# Shaping an antibody against ubiquitin-related modifier 1

Our target is ubiquitin-related modifier 1 homolog, a small eukaryotic protein of the ubiquitin-like family. The site is a helical stretch and its neighbouring loops, rich in lysines, with a few nonpolar residues among them.

Here is the target: MVWVYLQFSGGLETLFDNVKSHKVDIPSKKPDRTTVKSVVSYIQKKMLKKNPEMFLKGKELRPGILVLINDIDWELGGKEECIVESNDVVLFLSTLHGG

And here is our starting antibody Fv: VH: EVKLHQSGAELVNPGASVKISCKAPGYTLTGSPIEWVKQRPGHGLEWIGEIYPETGTTNYNEKFKDKATFTADTSSNTAYMQLSSLTSDDSAVYYCAKYDWDYWGQGTTVTVSS VL: DIELTQSPSSMYASLGERVTITCKASQDDVDVDNWFQQKPGKSPKTLIYHTDELEDGVPSRFSGSGSGQDYSLIISSLEFEDMGIYYCLQDQYGKATFGGGTKLELK

A model of the two together, with the target as the first chain:
Amino acid sequence: MVWVYLQFSGGLETLFDNVKSHKVDIPSKKPDRTTVKSVVSYIQKKMLKKNPEMFLKGKELRPGILVLINDIDWELGGKEECIVESNDVVLFLSTLHGG
Amino acid sequence: EVKLHQSGAELVNPGASVKISCKAPGYTLTGSPIEWVKQRPGHGLEWIGEIYPETGTTNYNEKFKDKATFTADTSSNTAYMQLSSLTSDDSAVYYCAKYDWDYWGQGTTVTVSS
Amino acid sequence: DIELTQSPSSMYASLGERVTITCKASQDDVDVDNWFQQKPGKSPKTLIYHTDELEDGVPSRFSGSGSGQDYSLIISSLEFEDMGIYYCLQDQYGKATFGGGTKLELK
């Protein structure tokens, strides 16, 4: 198990009853290989119940959502393949707000 | 091979209740949900719902919300499913599984007599 | 509500034959992530996760693929031990749905 703090902002918190921060345990077959892709899969399966199109396009994160891992942009670590470790803070921030 | 261990077969009267146990692997008892699945003879698999043992949080398939009740005892590393008001439609094999489906119990056969 | 339609519902195949089992989702915004094998009198066993990733200890003759509404499990060369019933699953958005199953028997 790898536990992380998931944070949602820029309107995304409305998908999760306006709760901005969630402590979650991410199931992992290989703990040293737990990735942002694993986190997104957990969100899709266990957290995301309404308006999933605001967060996902298929299995992938919708374009226009920024991802920071401990305040570092996920692109520096390989995006979906970024490794997450226990106690990490993963922020999902929508840059598409309004209309 | 590590598997979830379930309680034994049950033969019960219509209208009764039955409680099935599912003991998780011996190291970590919390952190992931336990899934419950029904399989009637000659039929496929049907998801009943899940319980998060650490918090006691439950999520039921709407079809089963008035039939099944989940509980868990983290000190004994055991999850439970109680089936109430049993009818012949409840005769089935019941499985527990981990949320990522890599570990399944051996199944518990419930037979509701006439 | 998501429905998963497996085809065929049953089939006969010979040793060494390539076997394809399909699973069609009723909607295109969910993914069929898992495939299971169930042998008589046994609990289901995971073969495939994340649509196309092989579970540890599963023979390499098994593979999965698919996207949108159309998903497949392939056995490249059938072995005697592969007889049983196969199920697909989607478990997105707080619910889980199994396919109706495909019974694979030796010809």

Numbering runs sequentially along each chain. Every structure and every change in binding we discuss is a prediction, with no measurement behind it. Each trial modifies the best design so far, which we call the baseline.

## Around the central lysines

At the outset, heavy-chain Glu35 and Glu50 form salt bridges with target Lys46, while light-chain Asp33 and Asp91 pair with target Lys45.

We begin with light-chain Q92L, which is predicted to be harmless but no improvement, so the baseline stays. Leucine rests against target Gln44 just as glutamine does, suggesting that this contact does not require an amide.

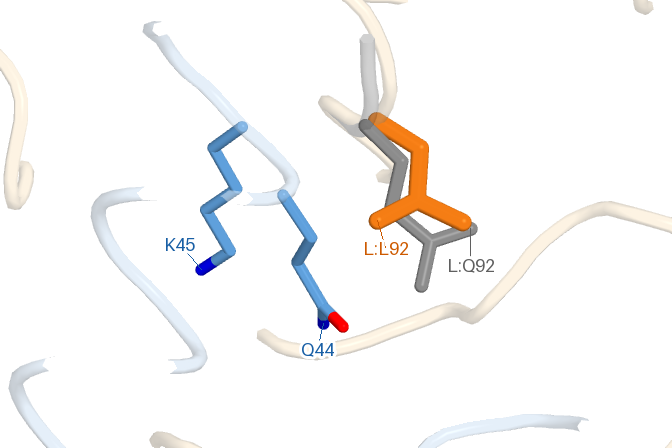
Light-chain Q92L beside target Gln44 and Lys45, with the old side chain gray, the new one orange and target residues blue. Here and below, any dashes link polar atoms that lie close in one sampled model; the discussion ignores those that don't recur across predictions.

Next, heavy-chain N59Q and Y99E with light-chain D31E come out behind in the prediction. In the baseline, heavy-chain Asn59 grazes target Lys49, heavy-chain Tyr99 lies against target Pro27, Tyr42 and Lys46, and light-chain Asp31 meets target Lys59. The variant cannot be placed reliably. Losing the aromatic ring is a plausible cause, though we cannot separate the three substitutions.

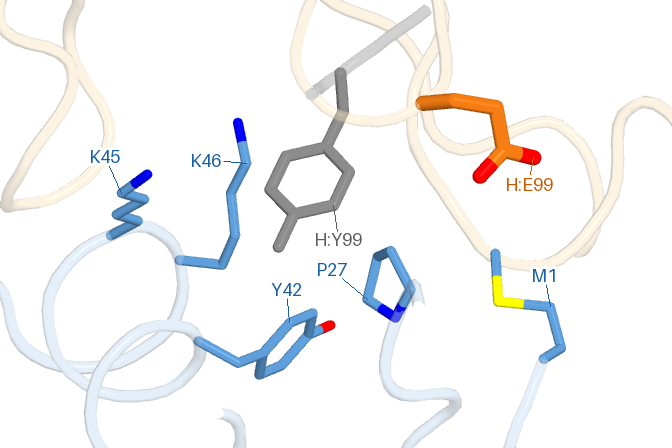
Heavy-chain Y99E, overlaid on the baseline pose, with target Met1, Pro27, Tyr42, Lys45 and Lys46.

Heavy-chain Y52V with light-chain D33V and D91Y is far inferior by the score. Heavy-chain Tyr52 only brushes target Lys46, but both light-chain aspartates pair with target Lys45, and Asp33 also reaches target Lys59. No dependable pose emerges; presumably the uncharged replacements leave those lysines short of partners.

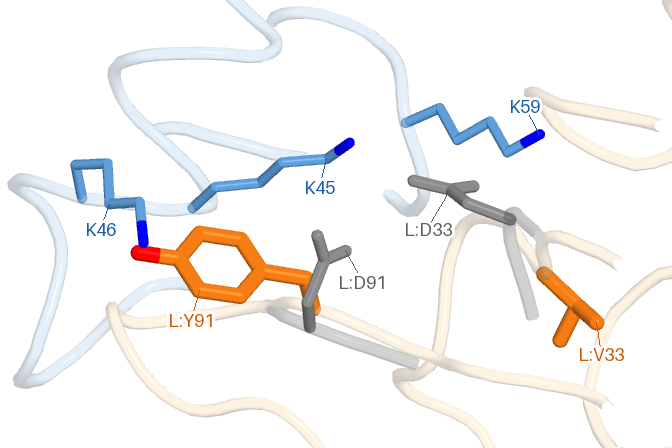
Light-chain D91Y and D33V, overlaid on the baseline pose, with target Lys45, Lys46 and Lys59.

## The rim and the charged contacts

Now take heavy-chain G31E, Y52H and N59Y, together predicted to be harmful. The original residues only skim target Asp25, Lys46 and Lys49, respectively. A glutamate near Asp25 might be repelled, but the variant's placement is too uncertain to tell.

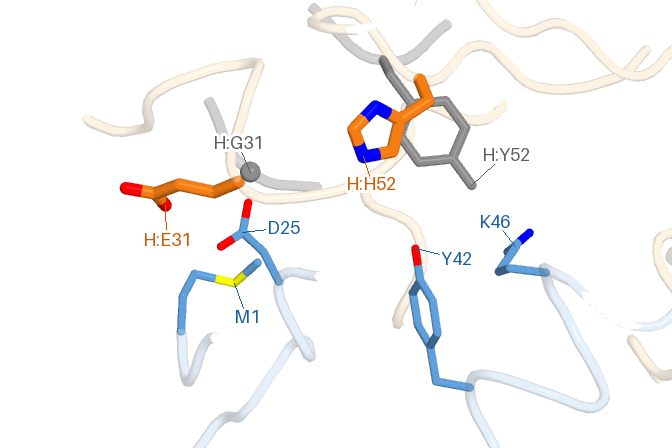
Heavy-chain G31E and Y52H with target Met1, Asp25, Tyr42 and Lys46.

The heavy-chain pair Y52F and D102K falls behind in the prediction, again without a trustworthy pose. The first substitution removes a hydroxyl from a marginal contact. The second reverses a charge that pairs with target Lys29, making it the likelier cause.

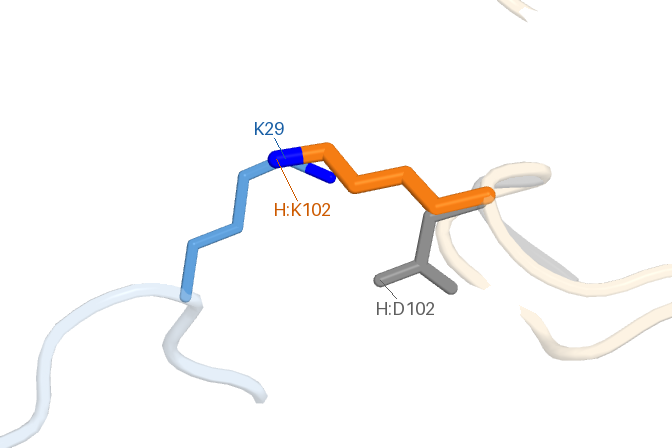
Heavy-chain D102K, overlaid on the baseline pose, with target Lys29.

Heavy-chain E54D with light-chain Y49Q and D91E comes out level in the prediction. Heavy-chain position 54 has no steady contact either way, and light-chain Gln49 keeps little of the tyrosine's contact with target Lys29. The pose shifts, and the longer light-chain Glu91 still lies along target Lys45 but moves its salt bridge to Lys46. We keep the starting design.

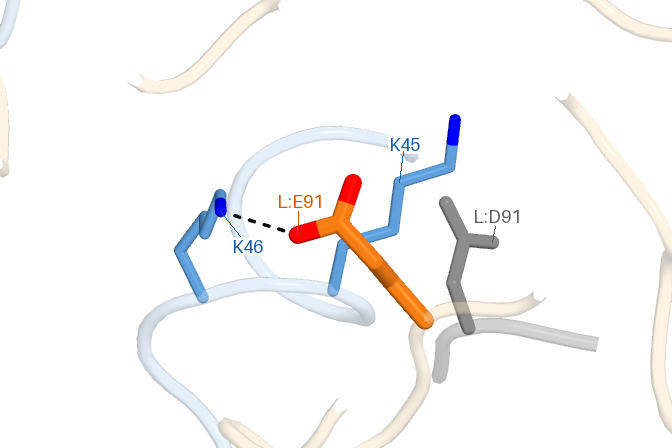
Light-chain D91E with target Lys45 and Lys46.

## The CDR3 loops and their neighbours

Combining heavy-chain S32D with light-chain Y93F is inferior by the score. In the baseline, heavy-chain Ser32 just reaches target Met1, while light-chain Tyr93 covers target Gln44, Leu48 and Pro52. With no reliable pose for the variant, contacts cannot tell us which substitution is responsible.

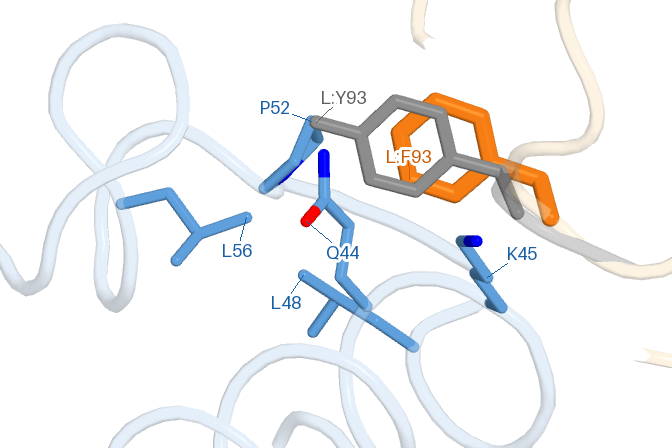
Light-chain Y93F with target Gln44, Lys45, Leu48, Pro52 and Leu56.

Heavy-chain Y99F with light-chain G94M comes out ahead in the prediction and becomes the baseline. Heavy-chain Phe99 keeps target Pro27 and Tyr42, trading Lys46 for Met1. Light-chain Met94 preserves glycine's backbone hydrogen bond with target Lys45 and adds a side chain that lies across Lys46, Met47, Leu48 and Lys49. That extra packing is an appealing explanation, although heavy-chain Thr30 and Tyr52 also gain hydrogen bonds to the target.

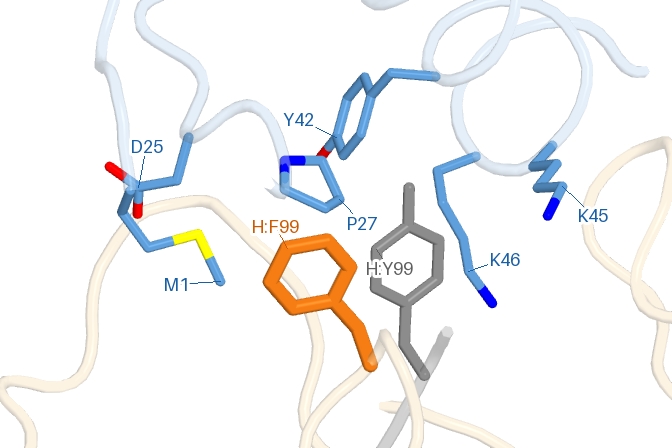
Heavy-chain Y99F with target Met1, Asp25, Pro27, Tyr42, Lys45 and Lys46.

From there, heavy-chain F99Y with light-chain D33E and D91E is predicted to be helpful, and all three carry forward alongside light-chain Met94. The restored tyrosine touches target Pro27 and Tyr42 but gives up Met1. Light-chain Glu33 keeps the salt bridge to target Lys45, while light-chain Glu91 switches its bridge to Lys46. Longer acids may share out the lysines better, though D91E brought no gain in its earlier combination.

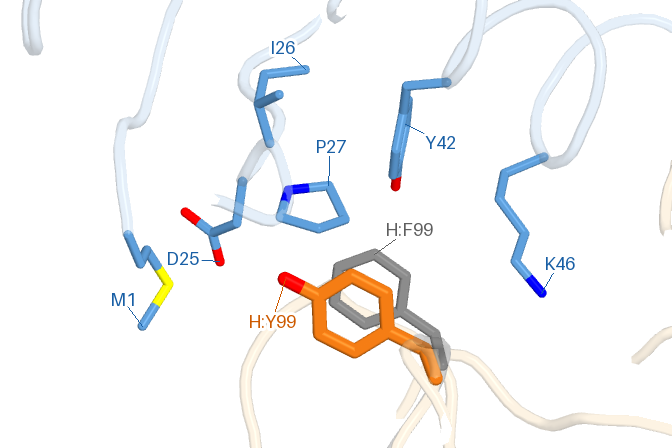
Heavy-chain F99Y with target Met1, Asp25, Ile26, Pro27, Tyr42 and Lys46.

Heavy-chain Y99W plus light-chain D31R comes out behind this baseline in the prediction. Tryptophan retains target Pro27 but loses Tyr42. Arginine still touches target Lys59, but puts a like charge where aspartate made a salt bridge. Either loss could matter, and new contacts elsewhere apparently fail to compensate.

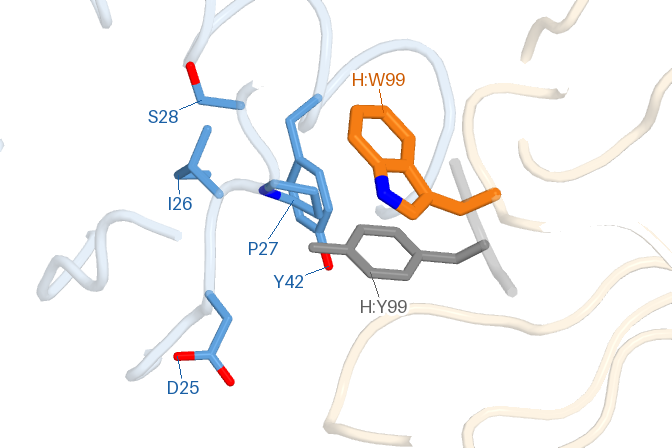
Heavy-chain Y99W with target Asp25, Ile26, Pro27, Ser28 and Tyr42.

## The patches around target Pro27 and Leu48

Together, heavy-chain S32A, Y52P and D100T are predicted to be harmless, leaving the baseline unchanged. Alanine grazes target Asp25 as serine does, and threonine takes over aspartate's contact with target Pro27. Proline loses the tyrosine's hydrogen bond to the backbone of target Lys46, so that bond seems dispensable here.

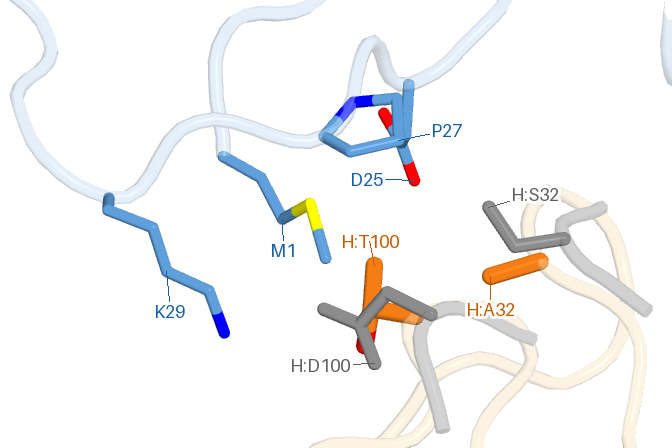
Heavy-chain S32A and D100T with target Met1, Asp25, Pro27 and Lys29.

With light-chain Q92D and Y93R, the design comes out far behind in the prediction. Both positions keep their hydrogen bonds to target Gln44. What disappears is the ring's packing against target Gln44, Leu48 and Pro52, along with light-chain Met94's contact with Leu48. We can infer that charged arginine is a poor cover for this largely nonpolar patch, though the aspartate may contribute.

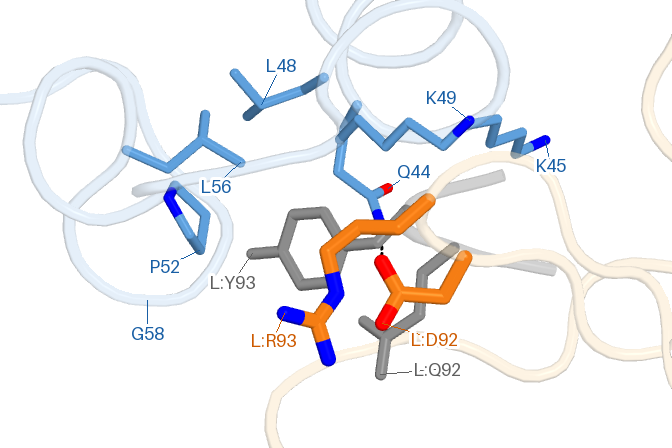
Light-chain Y93R and Q92D with target residues including Gln44, Leu48 and Pro52.

Heavy-chain D100P, on its own, is superior by the score and joins the baseline. Both residues sit against target Pro27. Elsewhere, heavy-chain Tyr99 regains target Lys46 while other contacts lapse, much as in the neutral trial containing D100T, so the contacts do not explain the gain. Perhaps proline stiffens the loop or offers a better nonpolar surface.

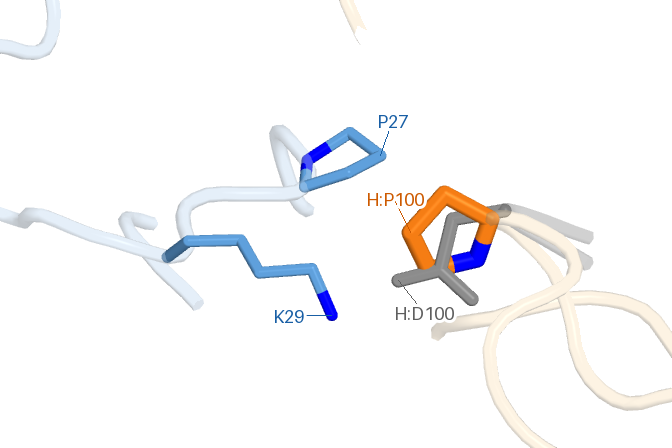
Heavy-chain D100P with target Pro27 and Lys29.

Light-chain M94E, also alone, is predicted to be harmful. Glutamate keeps the backbone hydrogen bond with target Lys45 and even gains a salt bridge to Lys49, but loses contact with Met47. Nonpolar packing seems to be worth more here than another charge pair, possibly because an acid must shed water to fit. Methionine stays.

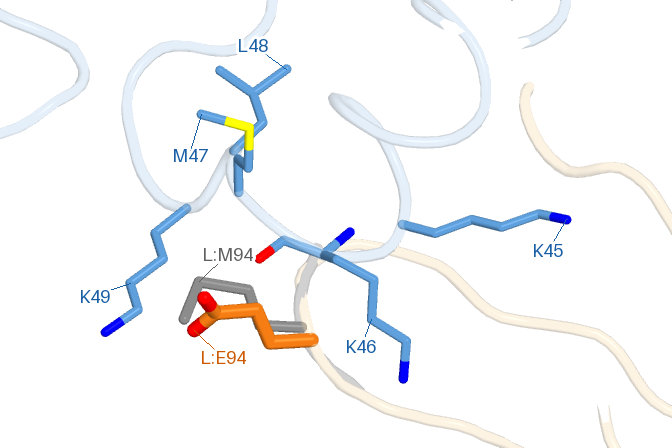
Light-chain M94E with target Lys45, Lys46, Met47, Leu48 and Lys49.

Heavy-chain S32L with light-chain D28E and Y93F comes out ahead in the prediction and is kept. Where serine scarcely reaches target Met1, leucine nestles against Met1, Asp25 and Pro27, and the backbone of heavy-chain Gly31 gains a hydrogen bond to Asp25. Light-chain position 28 loses its faint contact with target Lys59, while light-chain Phe93 preserves the tyrosine's contacts. Leucine is the likeliest contributor, though it is not isolated. This also hints that S32D caused the earlier setback involving Y93F.

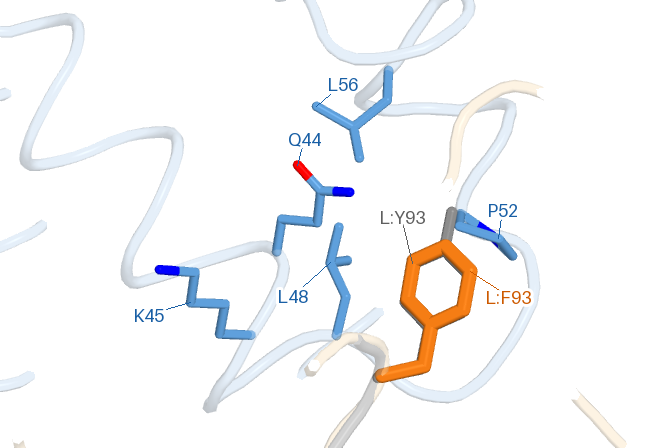
Light-chain Y93F beside target Gln44, Lys45, Leu48, Pro52 and Leu56.

## The whole interface

That design is our best overall, far ahead of the start in the prediction and with a confidently modelled interface. It carries heavy-chain S32L and D100P, and light-chain D28E, D33E, D91E, Y93F and G94M.

Here is its sequence: VH: EVKLHQSGAELVNPGASVKISCKAPGYTLTGLPIEWVKQRPGHGLEWIGEIYPETGTTNYNEKFKDKATFTADTSSNTAYMQLSSLTSDDSAVYYCAKYPWDYWGQGTTVTVSS VL: DIELTQSPSSMYASLGERVTITCKASQEDVDVENWFQQKPGKSPKTLIYHTDELEDGVPSRFSGSGSGQDYSLIISSLEFEDMGIYYCLQEQFMKATFGGGTKLELK

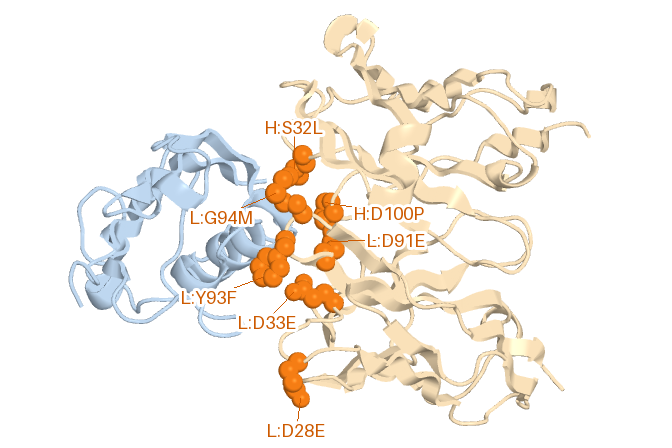
The final complex, with the target pale blue, the binder pale orange and side chains that differ from the start as orange spheres.

So what does this target want? First, the predictions favor acids facing its lysines: heavy-chain Glu35 and Glu50 and light-chain Glu91 for Lys46, light-chain Glu33 for Lys45, light-chain Asp31 for Lys59, and heavy-chain Asp102 and light-chain Glu55 for Lys29.

Second, they favor nonpolar cover on two patches. Heavy-chain Leu32, Pro100 and a tyrosine or phenylalanine at 99 surround target Pro27. An aromatic ring at light-chain 93 and methionine at 94 cover the region around target Leu48, while their backbones form hydrogen bonds with target Gln44 and Lys45.

They disfavor designs that remove or reverse the paired acids, or that put charge at heavy-chain 32 or 99 or light-chain 93 or 94, although only the last is tested alone. Even on a lysine-rich surface, an extra acid can be a poor trade for packing.